The target is a DUF4219 domain-containing protein from Gossypium.

Target sequence: MVSSGFSPATPPVFNGERFHIWVVKIRTYLQVFDLWEVINSDAEPAPLRANPTVAQIRQHANERTKRHKAMSYIQNCVSDVIFTRIMACETPKKAWDKLKEEFQGT

Starting nanobody, numbered sequentially rather than by an antibody scheme: QVQLQESGGGLVQAGGSLRLSCAASGSIDSTNAMGWYRQAPGKEREFVAAIGYRGGTIYADSVKGRFTISRDNAKNTVYLQMNSLKPEDTAVYYCAVLTPERRGPLYWGQGTQVTVSS

Structure prediction before any mutation:
Amino acid sequence: MVSSGFSPATPPVFNGERFHIWVVKIRTYLQVFDLWEVINSDAEPAPLRANPTVAQIRQHANERTKRHKAMSYIQNCVSDVIFTRIMACETPKKAWDKLKEEFQGT
Amino acid sequence: QVQLQESGGGLVQAGGSLRLSCAASGSIDSTNAMGWYRQAPGKEREFVAAIGYRGGTIYADSVKGRFTISRDNAKNTVYLQMNSLKPEDTAVYYCAVLTPERRGPLYWGQGTQVTVSS
């Protein structure tokens, strides 16, 4: 088989075991990608003011994009079996909290 | 579009040090990381280190304690300080931009050769 020659930075995939260990490792990756805060809090981006600057528009879009990236990241860091348990969650915080609720202590 | 330019490679004796630099042109999103990969002849390209916009770091086990990645956001530049170099560190070193949505890097540099003689 011909390899692509790439080896990405690889967080551990959660398979339902050793949740506490997995959480410590995945947090490091989430912090590297600047995604930990959007997962760990329920804060929404501040609404745009009337007549926003280009910088304000860009910042608002970046914050909304972070929520989508965080959800995608969590979904890619779990096994297919675990994915089925969080696939209906509509926010990354809900997905994260569901993993904690079901697996904390494993 | 982002372009990455590496510099600082060269020939060094085992036990020596080198510092690689990678300057990025263009805008890098705060949710992207910058990092280094390397490829020895006849081997697959492997992860070395990555650093996030806010300074969090990840290292391959083979380089922990010897390599330090750092970043200057004002210059859009990432650095790799390589100490205690070994012949097995000989490779082309590639700067890369990593995104949380992909398993592989989004952008690559052209690479810089590091050769460690025994």

Every structure and every effect on binding described here is a computed prediction, not a measurement.

Round 1 introduces p.Ser30Val in the binder's CDR1 and p.Ile51Leu in its CDR2. Ser30 hydrogen-bonds to target Asp34, while Ile51 only grazes target Val32. Predicted binding is reduced, so the starting design remains the current lead. Valine has no hydroxyl to offer Asp34, Leu51 finds no lasting contact, and the binder shifts on the target. Either mutation could be responsible.

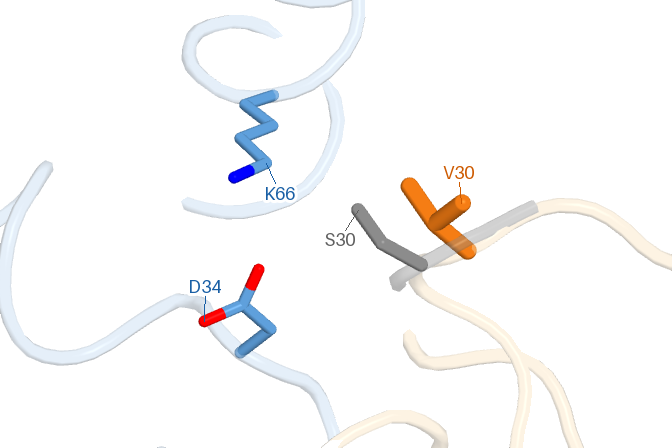
Binder mutation p.Ser30Val beside target Asp34 and Lys66, with the old side chain gray, the new one orange and target residues blue. Here and below, any dashes link polar atoms that lie close in one sampled model; some don't hold up in repeat predictions, and the text doesn't count them.

Round 2 combines p.Ser30Leu with p.Gly52His, replacing the same serine and a CDR2 glycine that lightly touches target Val32. The modelled interaction gets much weaker, and no reliable bound arrangement emerges. There may be too little room for a ring at position 52, though the leucine could also contribute.

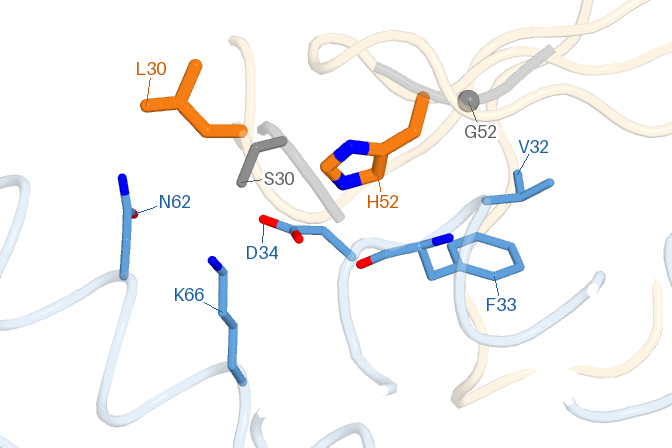
Mutations p.Gly52His and p.Ser30Leu with target Val32, Phe33 and Asp34.

In round 3, the mutations are p.Gly56Ser in CDR2 and p.Pro100Gln in CDR3. Gly56 skims target Val32, and Pro100 rests against target Phe33, Leu35, Lys69 and Tyr73. The pair is computed to be unfavorable. Ser56 now lies against target Gln31 and Val32, and Gln100 keeps the proline's partners, but binder Ser30 loses its hydrogen bond. A flexible, polar chain probably suits this largely hydrophobic patch less well than a rigid ring.

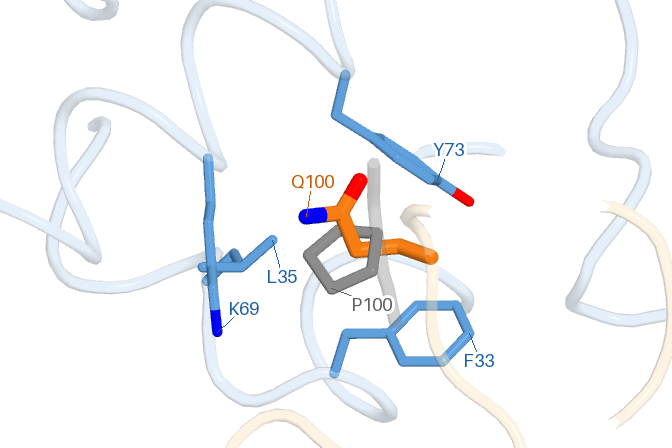
Mutation p.Pro100Gln among target Phe33, Leu35, Lys69 and Tyr73.

Round 4 changes the same lightly engaged glycine and closely surrounded proline, with p.Gly56Glu and p.Pro100Leu. Predicted binding is reduced. Glu56 reaches target Gln31 and Val32, but the binder moves, and Leu100 retains only target Phe33 and Tyr73. Hydrophobicity alone may not replace the shape of proline.

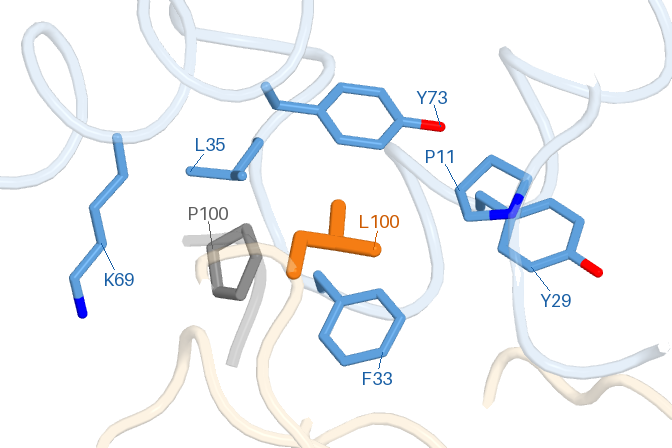
Mutation p.Pro100Leu with target Phe33, Leu35, Lys69 and Tyr73.

Round 5 tests p.Gly56His and p.Pro100Asn, again beside target Val32 and the Phe33 patch. The modelled interaction gets weaker. His56 meets target Gln31 and Val32, while Asn100 keeps the proline's partners except target Lys69. Losing proline is a plausible common cause in these rounds, although position 56 changes each time too.

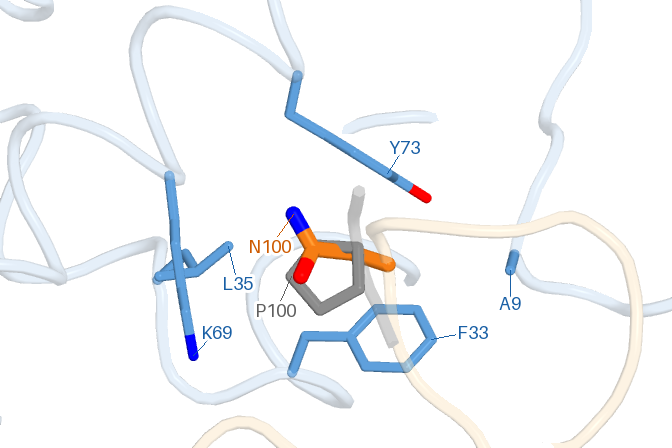
Mutation p.Pro100Asn near target Phe33, Leu35, Lys69 and Tyr73.

Round 6 pairs p.Asn32Arg in CDR1 with p.Arg54Asn in CDR2. Asn32 has no stable partner on the target. Arg54 forms a salt bridge with target Asp34 but also lies near the positive charge of target Lys66. Predicted binding is essentially unchanged, and neither mutation is kept. Arg32 stays unengaged, and Asn54 hydrogen-bonds to Asp34. That bond, with relief of the charge repulsion, may offset the lost salt bridge.

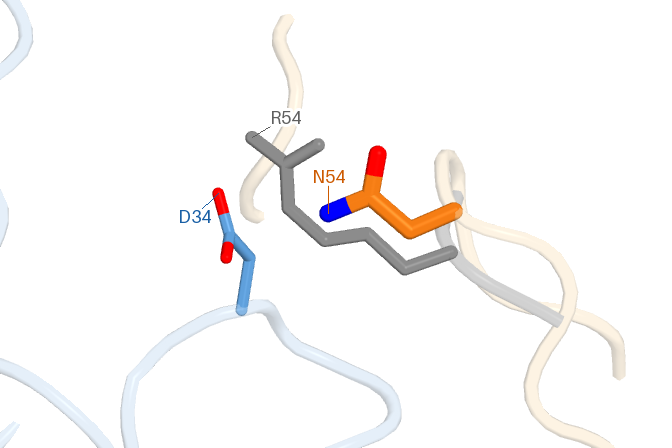
Mutation p.Arg54Asn beside target Asp34.

Round 7 makes p.Arg54Ser and p.Ile58Leu in CDR2, where Arg54 pairs with target Asp34 and Ile58 sits on target Tyr29 and Val32. The combination is computed to be unfavorable. Ser54 hydrogen-bonds to Asp34, while binder Ser30 switches from that residue to target Asn62. Leu58 keeps Tyr29 but releases Val32, so poorer coverage of this target helix may contribute.

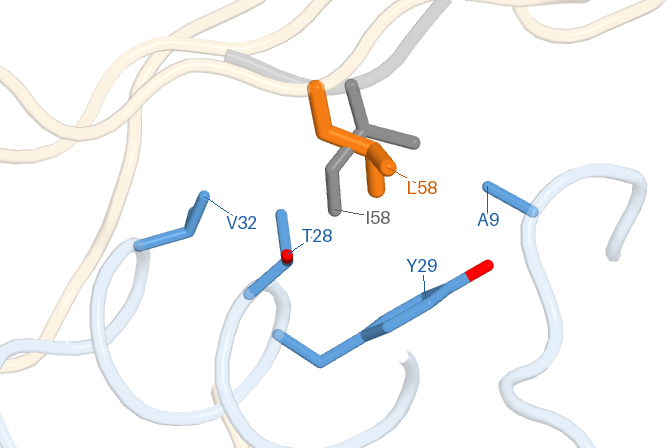
Mutation p.Ile58Leu with target Thr28, Tyr29 and Val32.

Round 8 combines p.Gly56Ser with p.Gly104Glu. Gly56 brushes target Val32, and Gly104 in CDR3 has no consistent contact. Predicted binding is improved, and this design becomes the current lead. Ser56 settles against target Gln31 and Val32, and Glu104 against target Phe6. Side chains in place of glycine plausibly add contact surface, though the credit cannot be divided. The hydrogen bond from binder Ser30 to target Asp34 disappears, as does a backbone bond from framework Arg45 to target Gly5, so neither seems essential. Ser56 also appeared in round 3, which points further toward the proline replacement as the problem there.

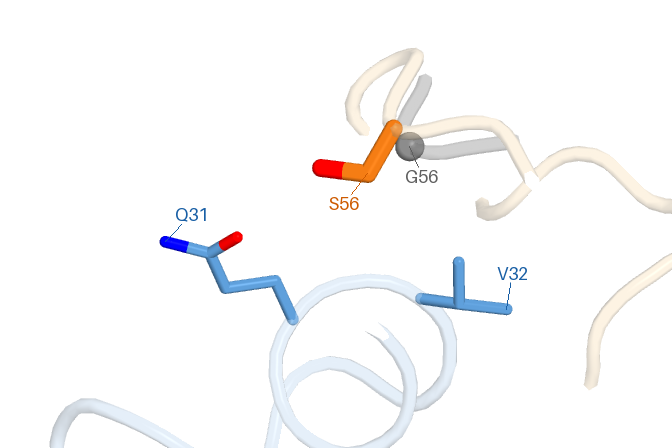
Mutation p.Gly56Ser beside target Gln31 and Val32.

Round 9 tests p.Tyr53Pro alone, at a CDR2 residue in marginal contact with target Val32. The modelled interaction gets weaker. Pro53 only skims target Val32 and Asp34. Despite new contacts elsewhere, binder Ser56 leaves target Gln31, and binder Glu101 loses a salt bridge with target Lys69. Proline's restricted backbone may reshape CDR2 and alter how the other loops sit.

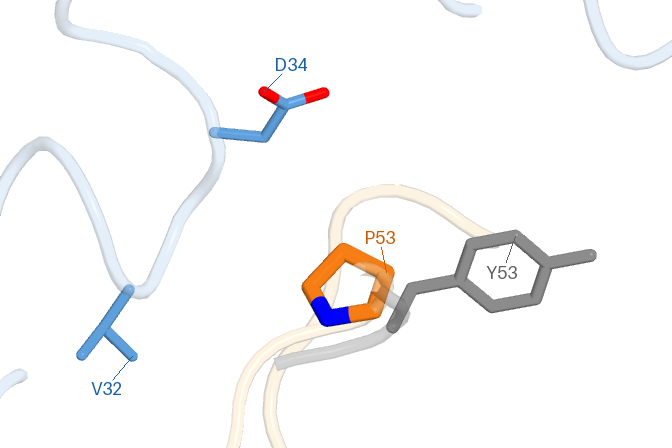
Mutation p.Tyr53Pro near target Val32 and Asp34, with the old binder overlaid on the new pose.

In round 10, p.Asp29Leu in CDR1 accompanies p.Arg54Asn. The old residues form salt bridges, Asp29 with target Lys69 and Arg54 with target Asp34. Predicted binding is reduced. Leu29 merely grazes target Arg58, Asn54 hydrogen-bonds to the backbone of target Gln31, and binder Thr31 loses its hold on target Lys66 and Lys69. Since Asn54 was tolerated in round 6, removing the negative charge beside Lys69 is the likelier cause.

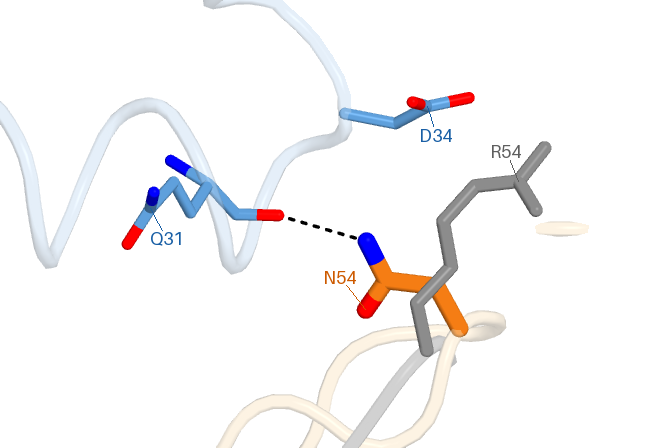
Mutation p.Arg54Asn with target Gln31 and Asp34.

Round 11 introduces p.Thr31Ile in CDR1. Thr31 lies against target Lys66 and Lys69 and hydrogen-bonds to the latter. The mutation is computed to be unfavorable. Ile31 contacts target Leu35 and Lys69 but cannot make the hydrogen bond, and the salt bridge from binder Asp29 also goes. Both side chains are beta-branched, which suggests that threonine's hydroxyl or smaller size helps organize the polar contacts around Lys69.

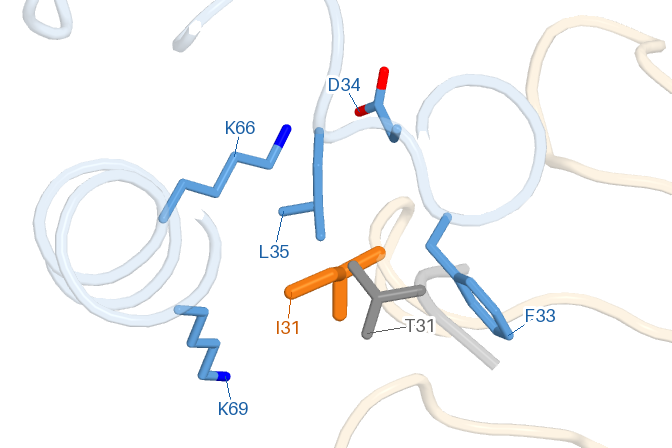
Mutation p.Thr31Ile among target Leu35, Lys66 and Lys69.

Round 12 brings together p.Arg54Lys and p.Ile58Leu. In the current lead, Arg54 pairs with target Asp34, and Ile58 covers target Thr28, Tyr29 and Val32. Predicted binding is about the same, and the current lead stays. Lys54 preserves the salt bridge, while Leu58 touches target Pro8 and Tyr29. Compared with round 7, this hints that leucine is tolerated when position 54 stays positive, although the parent designs differ.

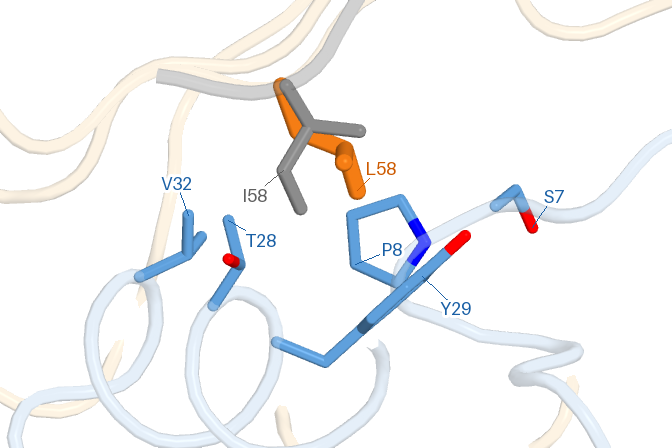
Mutation p.Ile58Leu with target Pro8, Thr28, Tyr29 and Val32.

Round 13 applies p.Thr31Met and p.Ile58Lys, changing the threonine bonded to target Lys69 and the isoleucine on target Tyr29 and Val32. Predicted binding is sharply reduced, with no dependable placement of the binder from which to read contacts. Methionine lacks the hydroxyl, and lysine brings charge to a hydrophobic surface, so either could be disruptive.

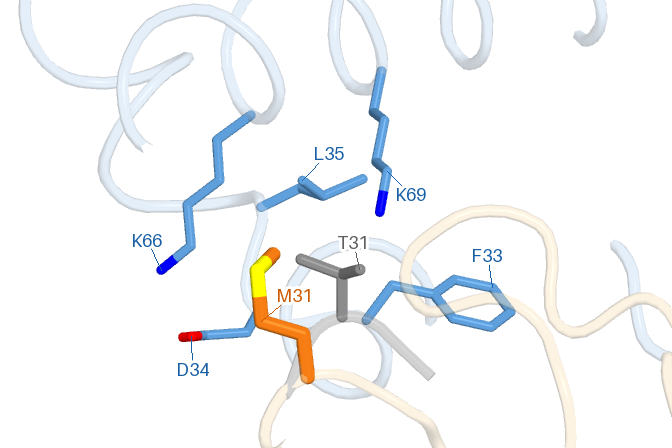
Mutation p.Thr31Met, overlaid on the earlier design's pose, near target Leu35, Lys66 and Lys69.

Round 14 makes p.Ala33Tyr in CDR1 and p.Thr57Ala in CDR2. Binder Ala33 sits against target Phe33, while Thr57 scarcely reaches target Thr28 and Val32. The pair is computed to be strongly unfavorable, and the geometry of the complex becomes uncertain. A tyrosine ring probably overfills a space suited to a methyl group, though an effect of Ala57 cannot be excluded.

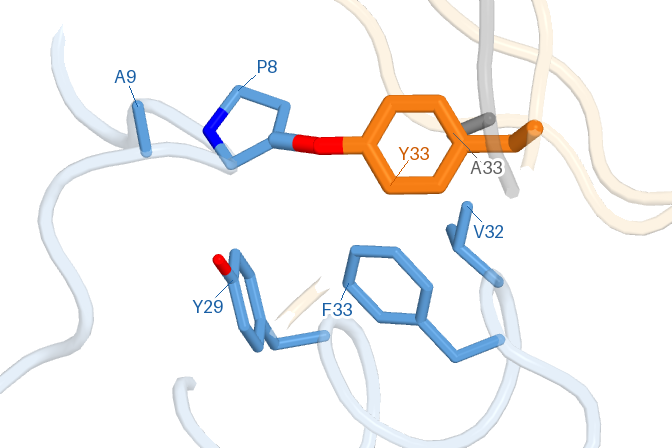
Mutation p.Ala33Tyr with target Tyr29, Val32 and Phe33.

Round 15 tests p.Leu98Ile, at a CDR3 residue that also rests on target Phe33. The modelled interaction gets stronger, and Ile98 joins the current lead. It keeps the Phe33 contact, while framework Phe47 gains one with target Ser7. Branching closer to the backbone may adjust the fit or steady the loop.

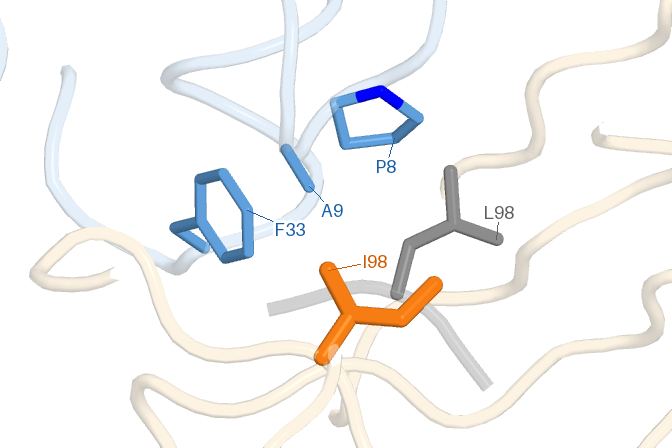
Mutation p.Leu98Ile beside target Pro8, Ala9 and Phe33.

Round 16 pairs p.Ser30Arg with the reversal p.Ile98Leu. Ser30 now only brushes target Phe33, Asp34 and Lys66, and Ile98 lies on Phe33. Predicted binding is roughly unchanged, so the current lead keeps Ser30 and Ile98. Arg30 hardly engages, Leu98 contacts target Pro8 and Phe33, and binder Arg103 gains a hydrogen bond to the backbone of target Asn76. Isoleucine's advantage may depend on context, or be balanced here by the new contacts.

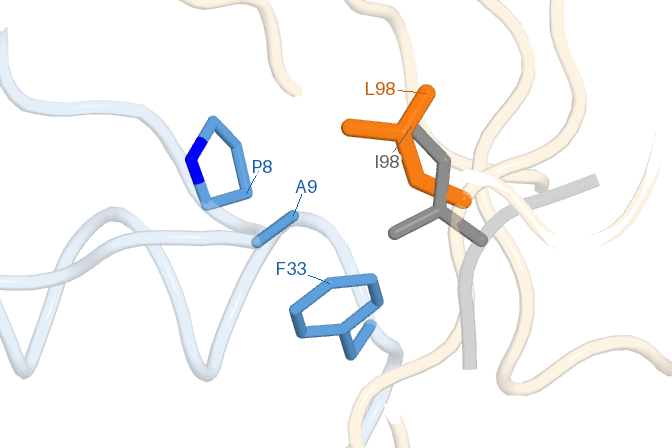
Mutation p.Ile98Leu beside target Pro8, Ala9 and Phe33.

Round 17 introduces p.Gly52Ile alone, at the glycine that skims target Val32. The modelled interaction gets far weaker, and the binder can no longer be placed with confidence. Together with round 2, this suggests that position 52 lacks room for a bulky side chain or needs glycine's backbone freedom.

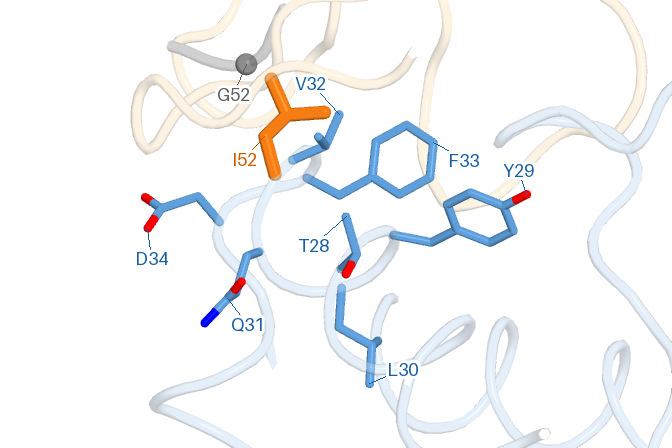
Mutation p.Gly52Ile, overlaid on the earlier design's pose, near target Gln31, Val32 and Phe33.

Round 18 combines p.Asn32Asp in CDR1 with p.Thr99Ser in CDR3. Both old residues make only glancing contact with target Phe33. Predicted binding is improved, and both mutations enter the current lead. Asp32 and Ser99 touch Phe33 just as lightly, so the contacts do not explain the gain.

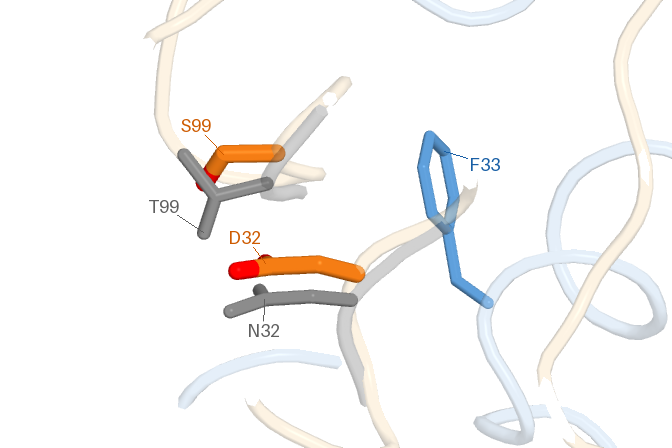
Mutations p.Thr99Ser and p.Asn32Asp with target Phe33.

This last design is the best overall. It carries p.Asn32Asp, p.Gly56Ser, p.Leu98Ile, p.Thr99Ser and p.Gly104Glu, its interface is modelled with confidence, and its predicted binding is greatly improved over the start.

Final sequence: QVQLQESGGGLVQAGGSLRLSCAASGSIDSTDAMGWYRQAPGKEREFVAAIGYRGSTIYADSVKGRFTISRDNAKNTVYLQMNSLKPEDTAVYYCAVISPERREPLYWGQGTQVTVSS

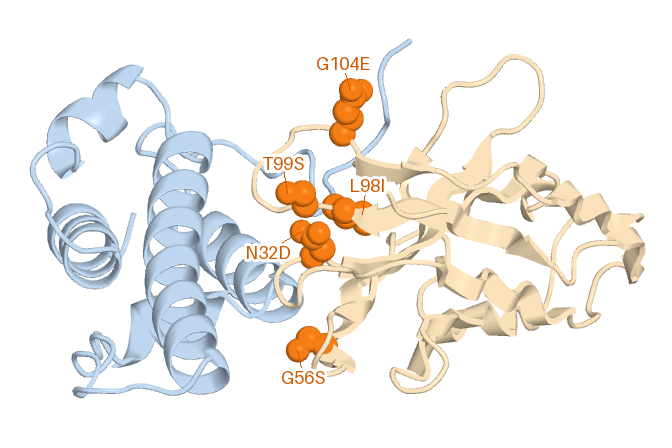
The whole final complex, with the target pale blue, the binder pale orange and side chains that differ from the start as orange spheres.

Against this target, the predictions favor a binder that covers the hydrophobic helical surface of Tyr29, Val32, Phe33, Leu35 and Tyr73 with closely fitting nonpolar side chains. On the binder, that means a small Ala33, a rigid Pro100 and aliphatic residues at 58 and 98, preferably isoleucine, with leucine tolerated in some combinations. Around this core they favor complementary polar groups: binder Asp29 and Thr31 for target Lys69, and a positive residue at 54 for target Asp34, although asparagine can serve in one setting.

They also favor binder Ser56, against target Gln31 and Val32, together with Glu104, and Asp32 together with Ser99, each supported only as a pair. The changes they suggest avoiding in the binder are bulk at 52 or 33, proline at 53, charge at 58, replacement of Pro100, and hydrophobic substitutes for the polar residues at 29 and 31.